# Reading a nanobody interface on a LytR/AlgR family regulator

Target, a LytR/AlgR family response regulator from Ruminococcus gnavus: MIRIGIVDDEEIMRLKIHQCIKEILKEQESVEIRSYDCAEDFLEEVQKKTRFDILFSDIQMLEMNGLELGKRLQKDVPNLYIIYITAYMEYAVESYKISAYQYILKEDMEIRLPQITRKLLNQIQHEYAQFRIVGTNGIQKKIYFRDIIYGKRKIASTCSKSSDVR

Starting nanobody: QVQLQESGGGLVQPGGSLRLSCAASGRTFSTSAASWFRQAPGKEREFVAVAGRSPSSTFYADSVQGRFTVSRDDAKNTVYLQMNSLKPEDTAVYYCAIYPTGRSGVLSDYWGQGTQVTVSA

Structure prediction before any mutation:
Amino acid sequence: MIRIGIVDDEEIMRLKIHQCIKEILKEQESVEIRSYDCAEDFLEEVQKKTRFDILFSDIQMLEMNGLELGKRLQKDVPNLYIIYITAYMEYAVESYKISAYQYILKEDMEIRLPQITRKLLNQIQHEYAQFRIVGTNGIQKKIYFRDIIYGKRKIASTCSKSSDVR
Amino acid sequence: QVQLQESGGGLVQPGGSLRLSCAASGRTFSTSAASWFRQAPGKEREFVAVAGRSPSSTFYADSVQGRFTVSRDDAKNTVYLQMNSLKPEDTAVYYCAIYPTGRSGVLSDYWGQGTQVTVSA
């Protein structure tokens, strides 16, 4: 099951993003969407060990803005794909520094969001389809490639020597 | 558990009007958005309208803009769809859906069983 978060302090935008996602979902796809009106409520869900695969976030929010949210998530949830949807172009450079997957202007959302979401859903489904069976004495476990790759990248980032994955 | 019951469908002539209702039980609308979808025979389900918690968080599909009005009564846990200037293309089963928001947890969209609207001469 793929889990998508939406964070925007404007209800109308959360509903528009939600609707855009629902229209591109295939019937057989197991996708869950959760909406939050502030960054702190989303972070609380992450702290409860709820796993998210994709986050759609606004940047301009009163308490914690979306770039601050992204910086925290980069440390705690390194395999999370973050897409910013915002009215403001001036944050594009800073969003690149936190390795956001994509930056979308709100005026372009209806065209670009469906395309980006479909591409990303296919990519995540492929990453979950890749696994190795690990086990001894007849006890076997699946270890998904999505989980292994991000574990290695997290270790390299902690060392602060290189951005290369080992 | 949330249960949704649509009502108010029927047969109407082109240019006529209908008012659909969707009553919810088990959870309140005050923490949710409510929406309408429709599905014609042999077609994909399509969005019609959504009523957010705020009146300013209301929007419509282009095909119904100006003809349909969504509203809600949170005290009765009910959402309404006023359909005016009905066209044969509006013929479909109409579904109500609720989208819980915030911390109230992991919730799939909740759907009703639908109510039939038929627009024919």
């Amino acid at each position: 099951m793929i889990r998508i978060g939406i964070v925007d302090d404007e209800e109308i935008m959360r509903l528009k993003i939600h609707q855009c996602i629902k229209e591109i979902l295939k019937e057989q796809e197991s996708v869950e969407i959760r909406s939050y009106d502030c960054a702190e409520d989303f972070l609380e869900e992450v702290q409860k060990k709820t796993r998210f695969d994709i986050l759609f976030s606004d940047i301009q929010m009163l308490e914690m803005n979306g770039l601050e949210l992204g910086k925290r998530l980069q440390k705690d949830v390194p395999n999370l794909y973050i897409i910013y949807i915002t009215a403001y172009m001036e944050y594009a450079v800073e969003s690149y520094k936190i390795s956001a997957y994509q930056y979308i202007l709100k005026e372009d959302m209806e065209i670009r969001l469906p395309q980006i979401t479909r591409k990303l859903l296919n990519q995540i489904q492929h990453e979950y389809a890749q696994f190795r069976i690990v086990g001894t004495n007849g006890i076997q476990k699946k270890i998904y490639f999505r989980d292994i790759i991000y574990g290695k990248r997290k270790i390299a980032s902690t060392c602060s020597k290189s951005s290369d994955v080992r | 558990q949330v249960q949704l019951q649509e009502s108010g469908g029927g047969l109407v002539q082109p240019g006529g009007s209908l008012r659909l209702s969707c009553a919810a039980s088990g959870r309140t609308f005050s923490t949710s958005a409510a929406s309408w979808f429709r599905q014609a025979p042999g077609k994909e389900r399509e969005f019609v309208a959504v009523a957010g918690r705020s009146p300013s968080s209301t929007f419509y599909a282009d095909s119904v803009q100006g003809r349909f009005t969504v509203s809600r009564d949170d005290a009765k846990n009910t959402v309404y769809l006023q359909m005016n200037s009905l066209k044969p293309e509006d013929t479909a089963v109409y579904y109500c859906a609720i989208y819980p928001t915030g911390r109230s947890g992991v919730l799939s969209d909740y759907w009703g069983q639908g109510t039939q609207v038929t627009v024919s001469a």

The site spans a target helix carrying Glu11, Ile12, Leu15, His18, Gln19 and Lys22, a strand around Ser35, and an acidic patch at Asp41 and Glu44. Numbering is sequential along each chain, not an antibody scheme, and mutations are always in the binder. All complexes were modeled, so the structures and binding outcomes are predictions, not measurements.

## Candidate 1

Tryptophan in place of Phe59 in CDR2 was predicted to weaken binding. The phenylalanine had rested against the target's Ile12, Leu15 and Lys16. The variant could not be placed reliably, perhaps because the larger ring did not fit that surface.

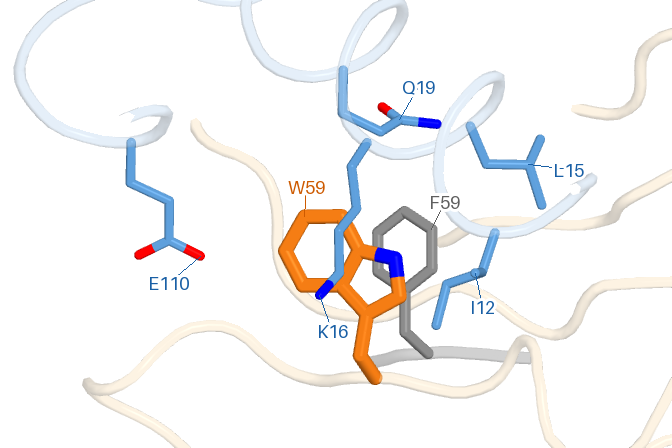
Tryptophan in place of Phe59 near the target's Ile12, Leu15 and Lys16, with old side chains gray, new ones orange and target residues blue. Only one of the repeated predictions is pictured each time, with dashes for its possible hydrogen bonds; the description keeps to bonds found in a majority of the models.

## Candidate 2

With isoleucine in place of Ala33, isoleucine in place of Val106 and glutamate in place of Asp109, the design came out far behind in the prediction. The original residues had, respectively, contacted the target's Leu15, grazed Arg34 and formed a salt bridge with Lys22. Every mutation added bulk, but no dependable pose emerged to single out a cause.

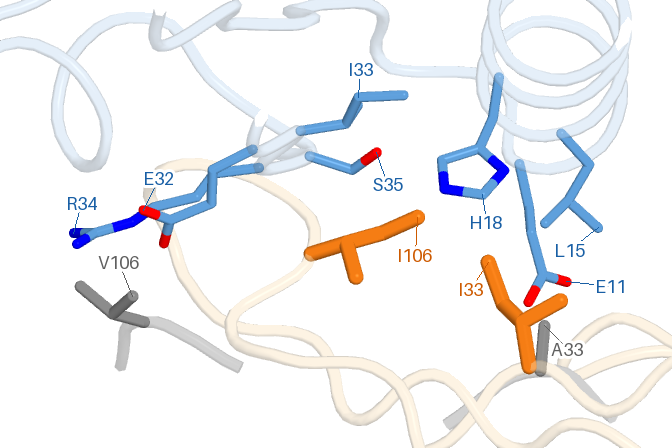
Isoleucines at 33 and 106, overlaid on the earlier pose near the target's Leu15 and Arg34.

## Candidate 3

Arginine in place of Ser56, aspartate in place of Gly102 and glycine in place of Val106 were together predicted to strengthen binding. Positions 56 and 106 still only brushed the target's Ile12 and Arg34, while 102 lost its backbone hydrogen bond to the target's Ser35.

The gains lay elsewhere: the binder's Phe37 met the target's Lys22, and the backbones of its Phe47 and Thr101 hydrogen-bonded to the target's Glu23 and Arg14. The binder may have settled differently, though no single mutation can be credited. This became the running best.

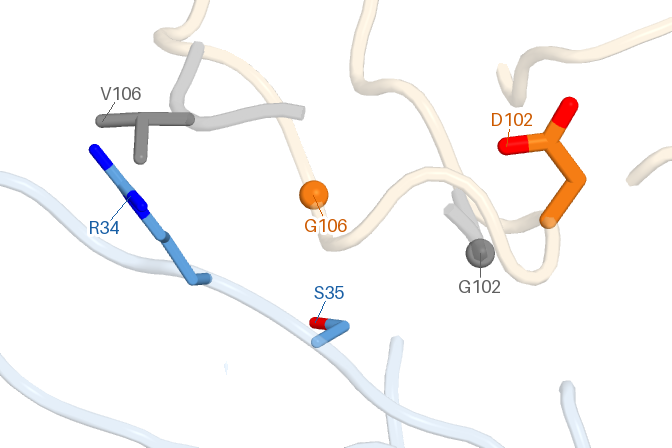
Aspartate at 102 and glycine at 106 near the target's Arg34 and Ser35, with the old binder overlaid.

## Candidate 4

Serine in place of Ala97 in CDR3 came out ahead in the prediction and was kept. Alanine had made no steady contact, whereas the serine hydroxyl hydrogen-bonded to the target's Lys22. That polar partner for the lysine apparently outweighed the loss of packing between the binder's Val50 and the target's Leu15.

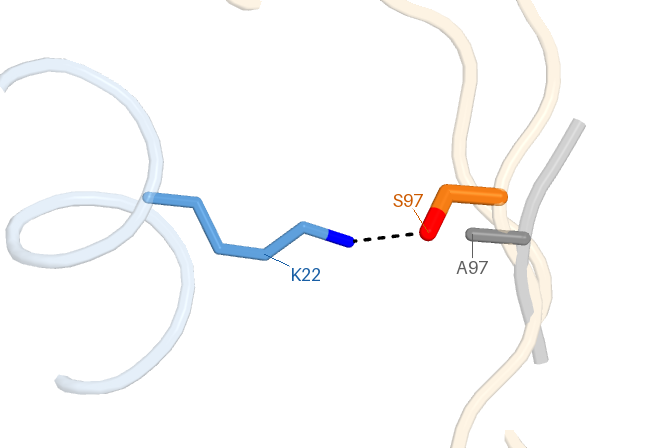
Serine in place of Ala97 beside the target's Lys22.

## Candidate 5

A design with arginine in place of Ser97, asparagine in place of Asp102 and tyrosine in place of Arg103 was predicted to bind far more weakly. Its pose was uncertain. Asp102 had sat unfavorably near the target's Asp37, while Arg103 had paired with Asp41 and held a backbone hydrogen bond to the target's Ser35. Replacing Lys22's serine partner with a bulky positive residue is a plausible but untested cause.

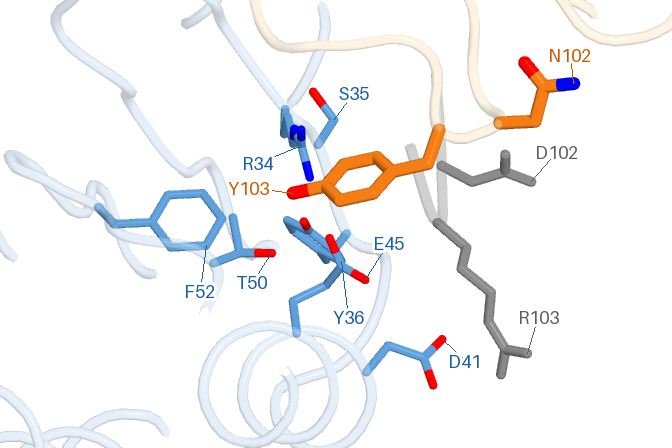
Asparagine at 102 and tyrosine at 103, overlaid on the earlier pose near the target's Ser35, Tyr36 and Asp41.

## Candidate 6

Leucine in place of Gly52 in CDR2 was predicted to weaken binding sharply, and no convincing complex resulted. Glycine had only skimmed the target's Glu11 and Leu15. A side chain here may crowd the helix or distort the binder's loop.

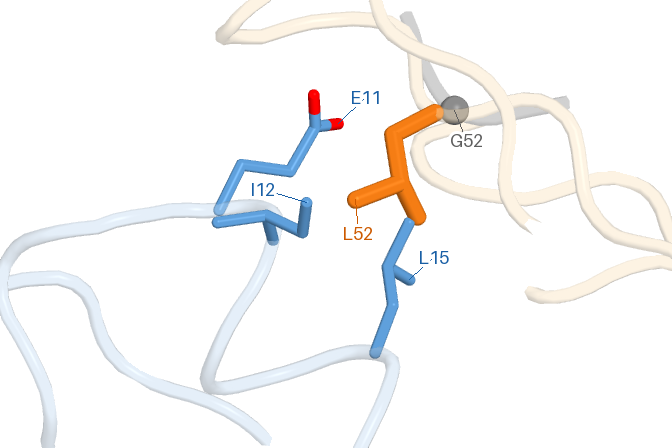
Leucine in place of Gly52, overlaid on the earlier pose near the target's Glu11, Ile12 and Leu15.

## Candidate 7

Methionine in place of Ala33 in CDR1 fell far behind in the prediction, without a reliable pose. Alanine's methyl group already reached the target's Leu15, so there was probably no space for more. That would also fit the isoleucine in candidate 2.

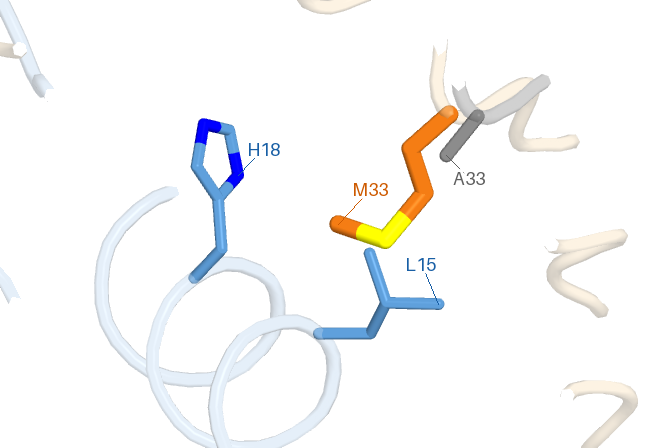
Methionine in place of Ala33, overlaid on the earlier pose near the target's Leu15 and His18.

## Candidate 8

Tyrosine in place of Ser57, glutamate in place of Tyr99 and arginine in place of Gly106 gave much weaker predicted binding. Ser57 had hydrogen-bonded to the target's Glu11 and the Ile12 backbone, Tyr99 had covered Leu15 and His18, and Gly106 had grazed Glu32 and Arg34. The variant found no clear placement, and the mutations' effects could not be separated.

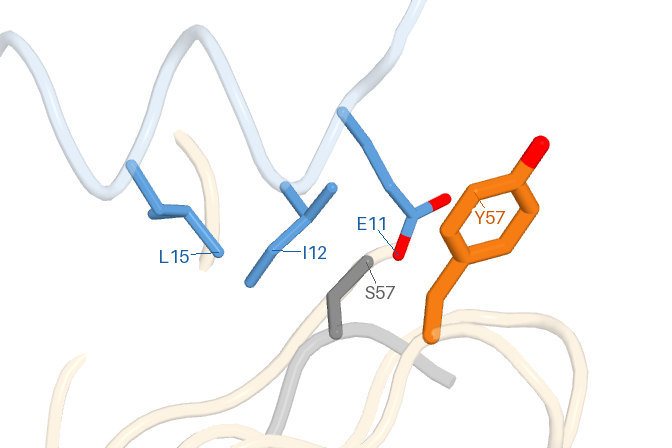
Tyrosine in place of Ser57 with the target's Glu11, Ile12 and Leu15.

## Candidate 9

Combining glycine in place of Arg53, alanine in place of Ser57 and valine in place of Tyr99 was predicted to weaken binding. Gly53 preserved the backbone hydrogen bond to the target's Glu11, and Val99 still contacted Leu15 and His18. Ala57 kept its packing but lost the serine's hydrogen bonds.

The binder's Thr101 also let go of the target's Glu11 and Arg14. Those polar losses probably outweighed new packing between the binder's Phe37 and the target's Gln19.

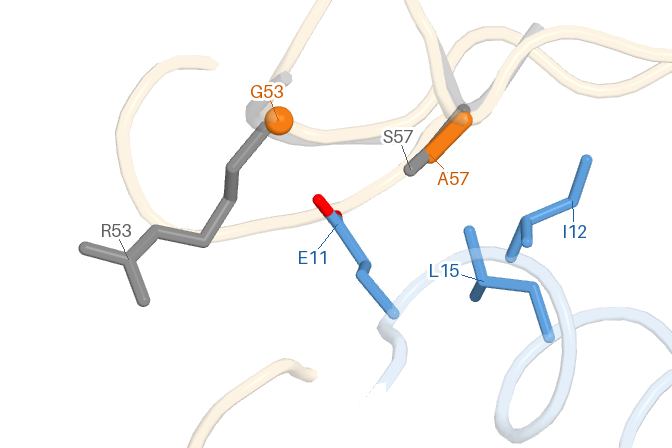
Glycine at 53 and alanine at 57 near the target's Glu11, Ile12 and Leu15.

## Candidate 10

Lysine in place of Arg103 in CDR3 left predicted binding about the same and was not kept. The salt bridge to the target's Asp41 disappeared, while packing there and the backbone hydrogen bond to the target's Ser35 survived. The salt bridge seemed to add little.

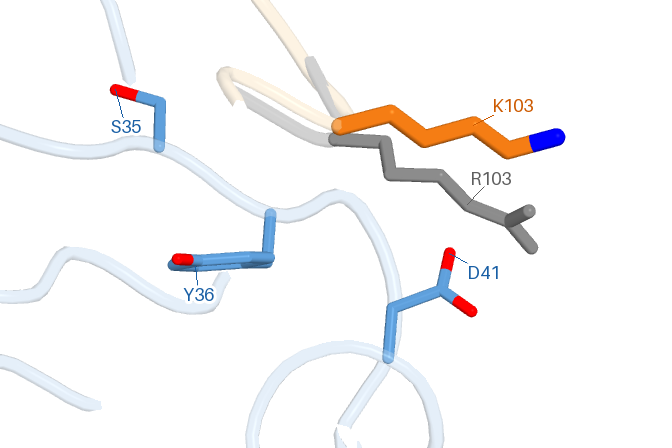
Lysine in place of Arg103 beside the target's Ser35, Tyr36 and Asp41.

## Candidate 11

With tyrosine in place of Val50, phenylalanine in place of Gly52 and histidine in place of Asp102, the prediction came out far behind. Val50 and Gly52 had lightly touched the target's Leu15, and Asp102 had lain near Asp37. No trustworthy pose remained. Given candidate 6, the ring at 52 may have been enough to explain this.

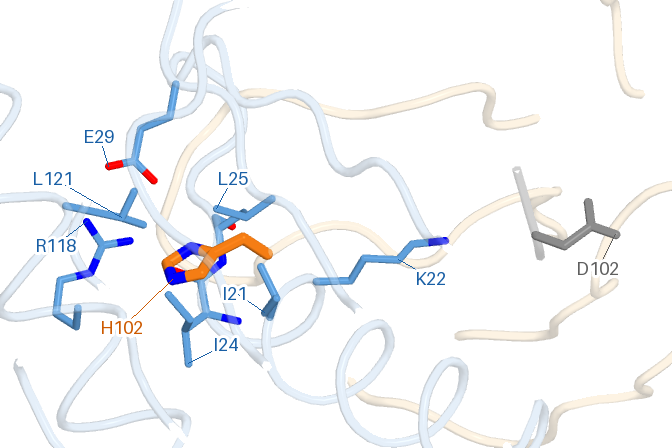
Histidine in place of Asp102, overlaid on the earlier pose, with the target's Ile21, Lys22 and Leu25 drawn.

## Candidate 12

Tyrosine in place of Ser57, this time alone, was predicted to weaken binding greatly and left the pose unresolved. The large ring probably could not reproduce serine's close hydrogen bonding to the target's Glu11 and Ile12. This mutation could account for candidate 8 by itself.

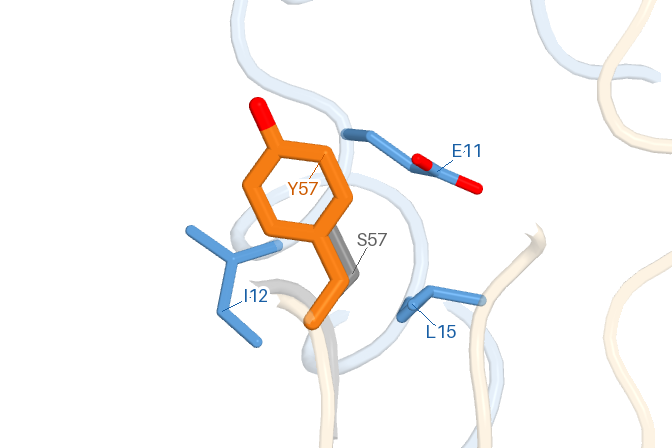
Tyrosine in place of Ser57 with the target's Glu11, Ile12 and Leu15.

## Candidate 13

The variant with asparagine in place of Gly52 was predicted to bind far more weakly and had no dependable pose. A polar side chain did no good where glycine had skimmed the target's Glu11 and Leu15. Together with leucine and phenylalanine, this suggested a limit of space or backbone shape.

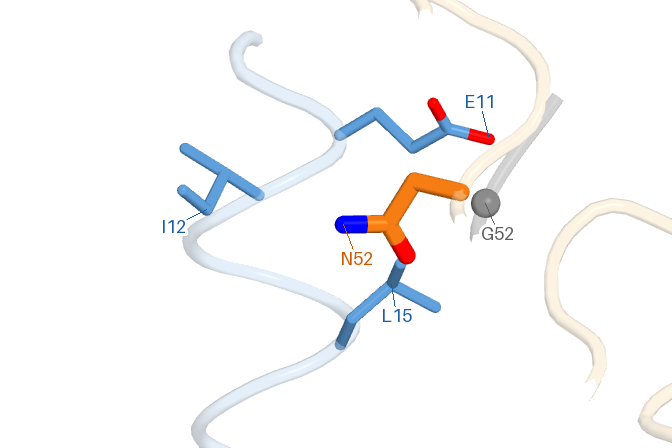
Asparagine in place of Gly52, overlaid on the earlier pose near the target's Glu11, Ile12 and Leu15.

## Candidate 14

With serine in place of Tyr99 in CDR3, the design was predicted to bind more tightly and became the running best. Serine gave up tyrosine's contact with the target's Leu15, kept His18 and added a hydrogen bond to Lys22.

The binder's Ser35 and Phe37 also engaged the target's Gln19, and its Arg45 hydrogen-bonded to the Lys22 backbone. Removing the ring may have let the helix sit closer, with the hydroxyl offering something that valine in candidate 9 could not.

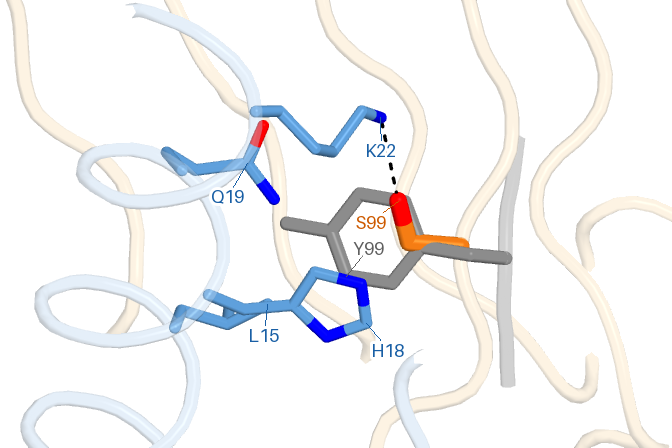
Serine in place of Tyr99 among the target's Leu15, His18, Gln19 and Lys22.

## Candidate 15

Threonine in place of Arg103 made no real difference in the prediction and was not adopted. Arginine had by now formed salt bridges with the target's Asp41 and Glu44, though it also lay near the like-charged Lys48. Threonine lost these, and the binder's Thr101 lost its hydrogen bond to the target's Glu11. Packing on the target's Tyr36 and the backbone bond to its Ser35 persisted, suggesting that charge mattered little here.

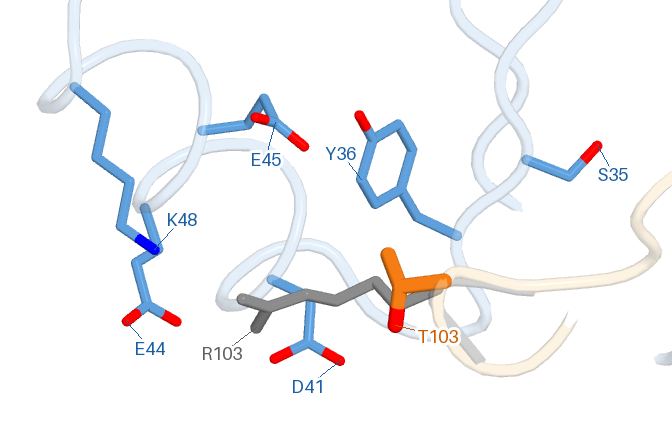
Threonine in place of Arg103 near the target's Ser35, Tyr36, Asp41 and Glu44.

## The overall best

Candidate 14 was the best design, predicted to bind far more tightly than the start, with a confidently modeled interface. It carried Arg56, Ser97, Ser99, Asp102 and Gly106.

Final sequence: QVQLQESGGGLVQPGGSLRLSCAASGRTFSTSAASWFRQAPGKEREFVAVAGRSPRSTFYADSVQGRFTVSRDDAKNTVYLQMNSLKPEDTAVYYCSISPTDRSGGLSDYWGQGTQVTVSA

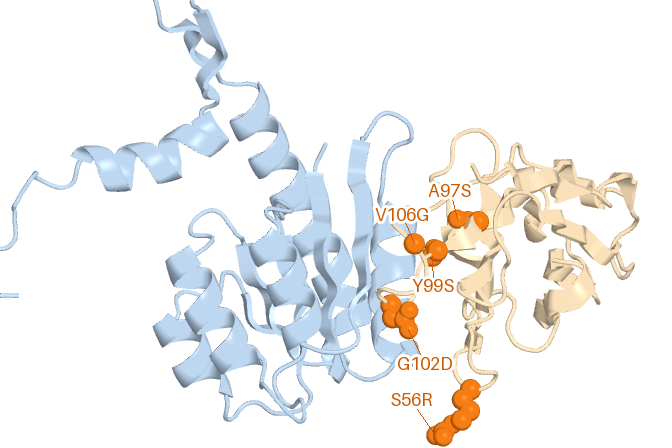
The final complex, with the target pale blue, the binder pale orange and mutated side chains as orange spheres.

## What this target wants

The predictions favor small polar side chains along the target's helix. Serines at binder positions 97 and 99 join Asp109 around the target's Lys22, while Ser57, Thr101 and the backbone at 53 and 54 hold its Glu11. The binder's Phe59 and Ala33 cover the target's Ile12 and Leu15 patch, and framework Phe37 and Phe47 lie against its Gln19 and Glu23.

Position 103 accepted arginine, lysine or threonine, each retaining the backbone bond to the target's strand. The main thing to avoid is added bulk against the helix: the predictions favor keeping glycine at 52, alanine at 33, serine at 57 and phenylalanine at 59.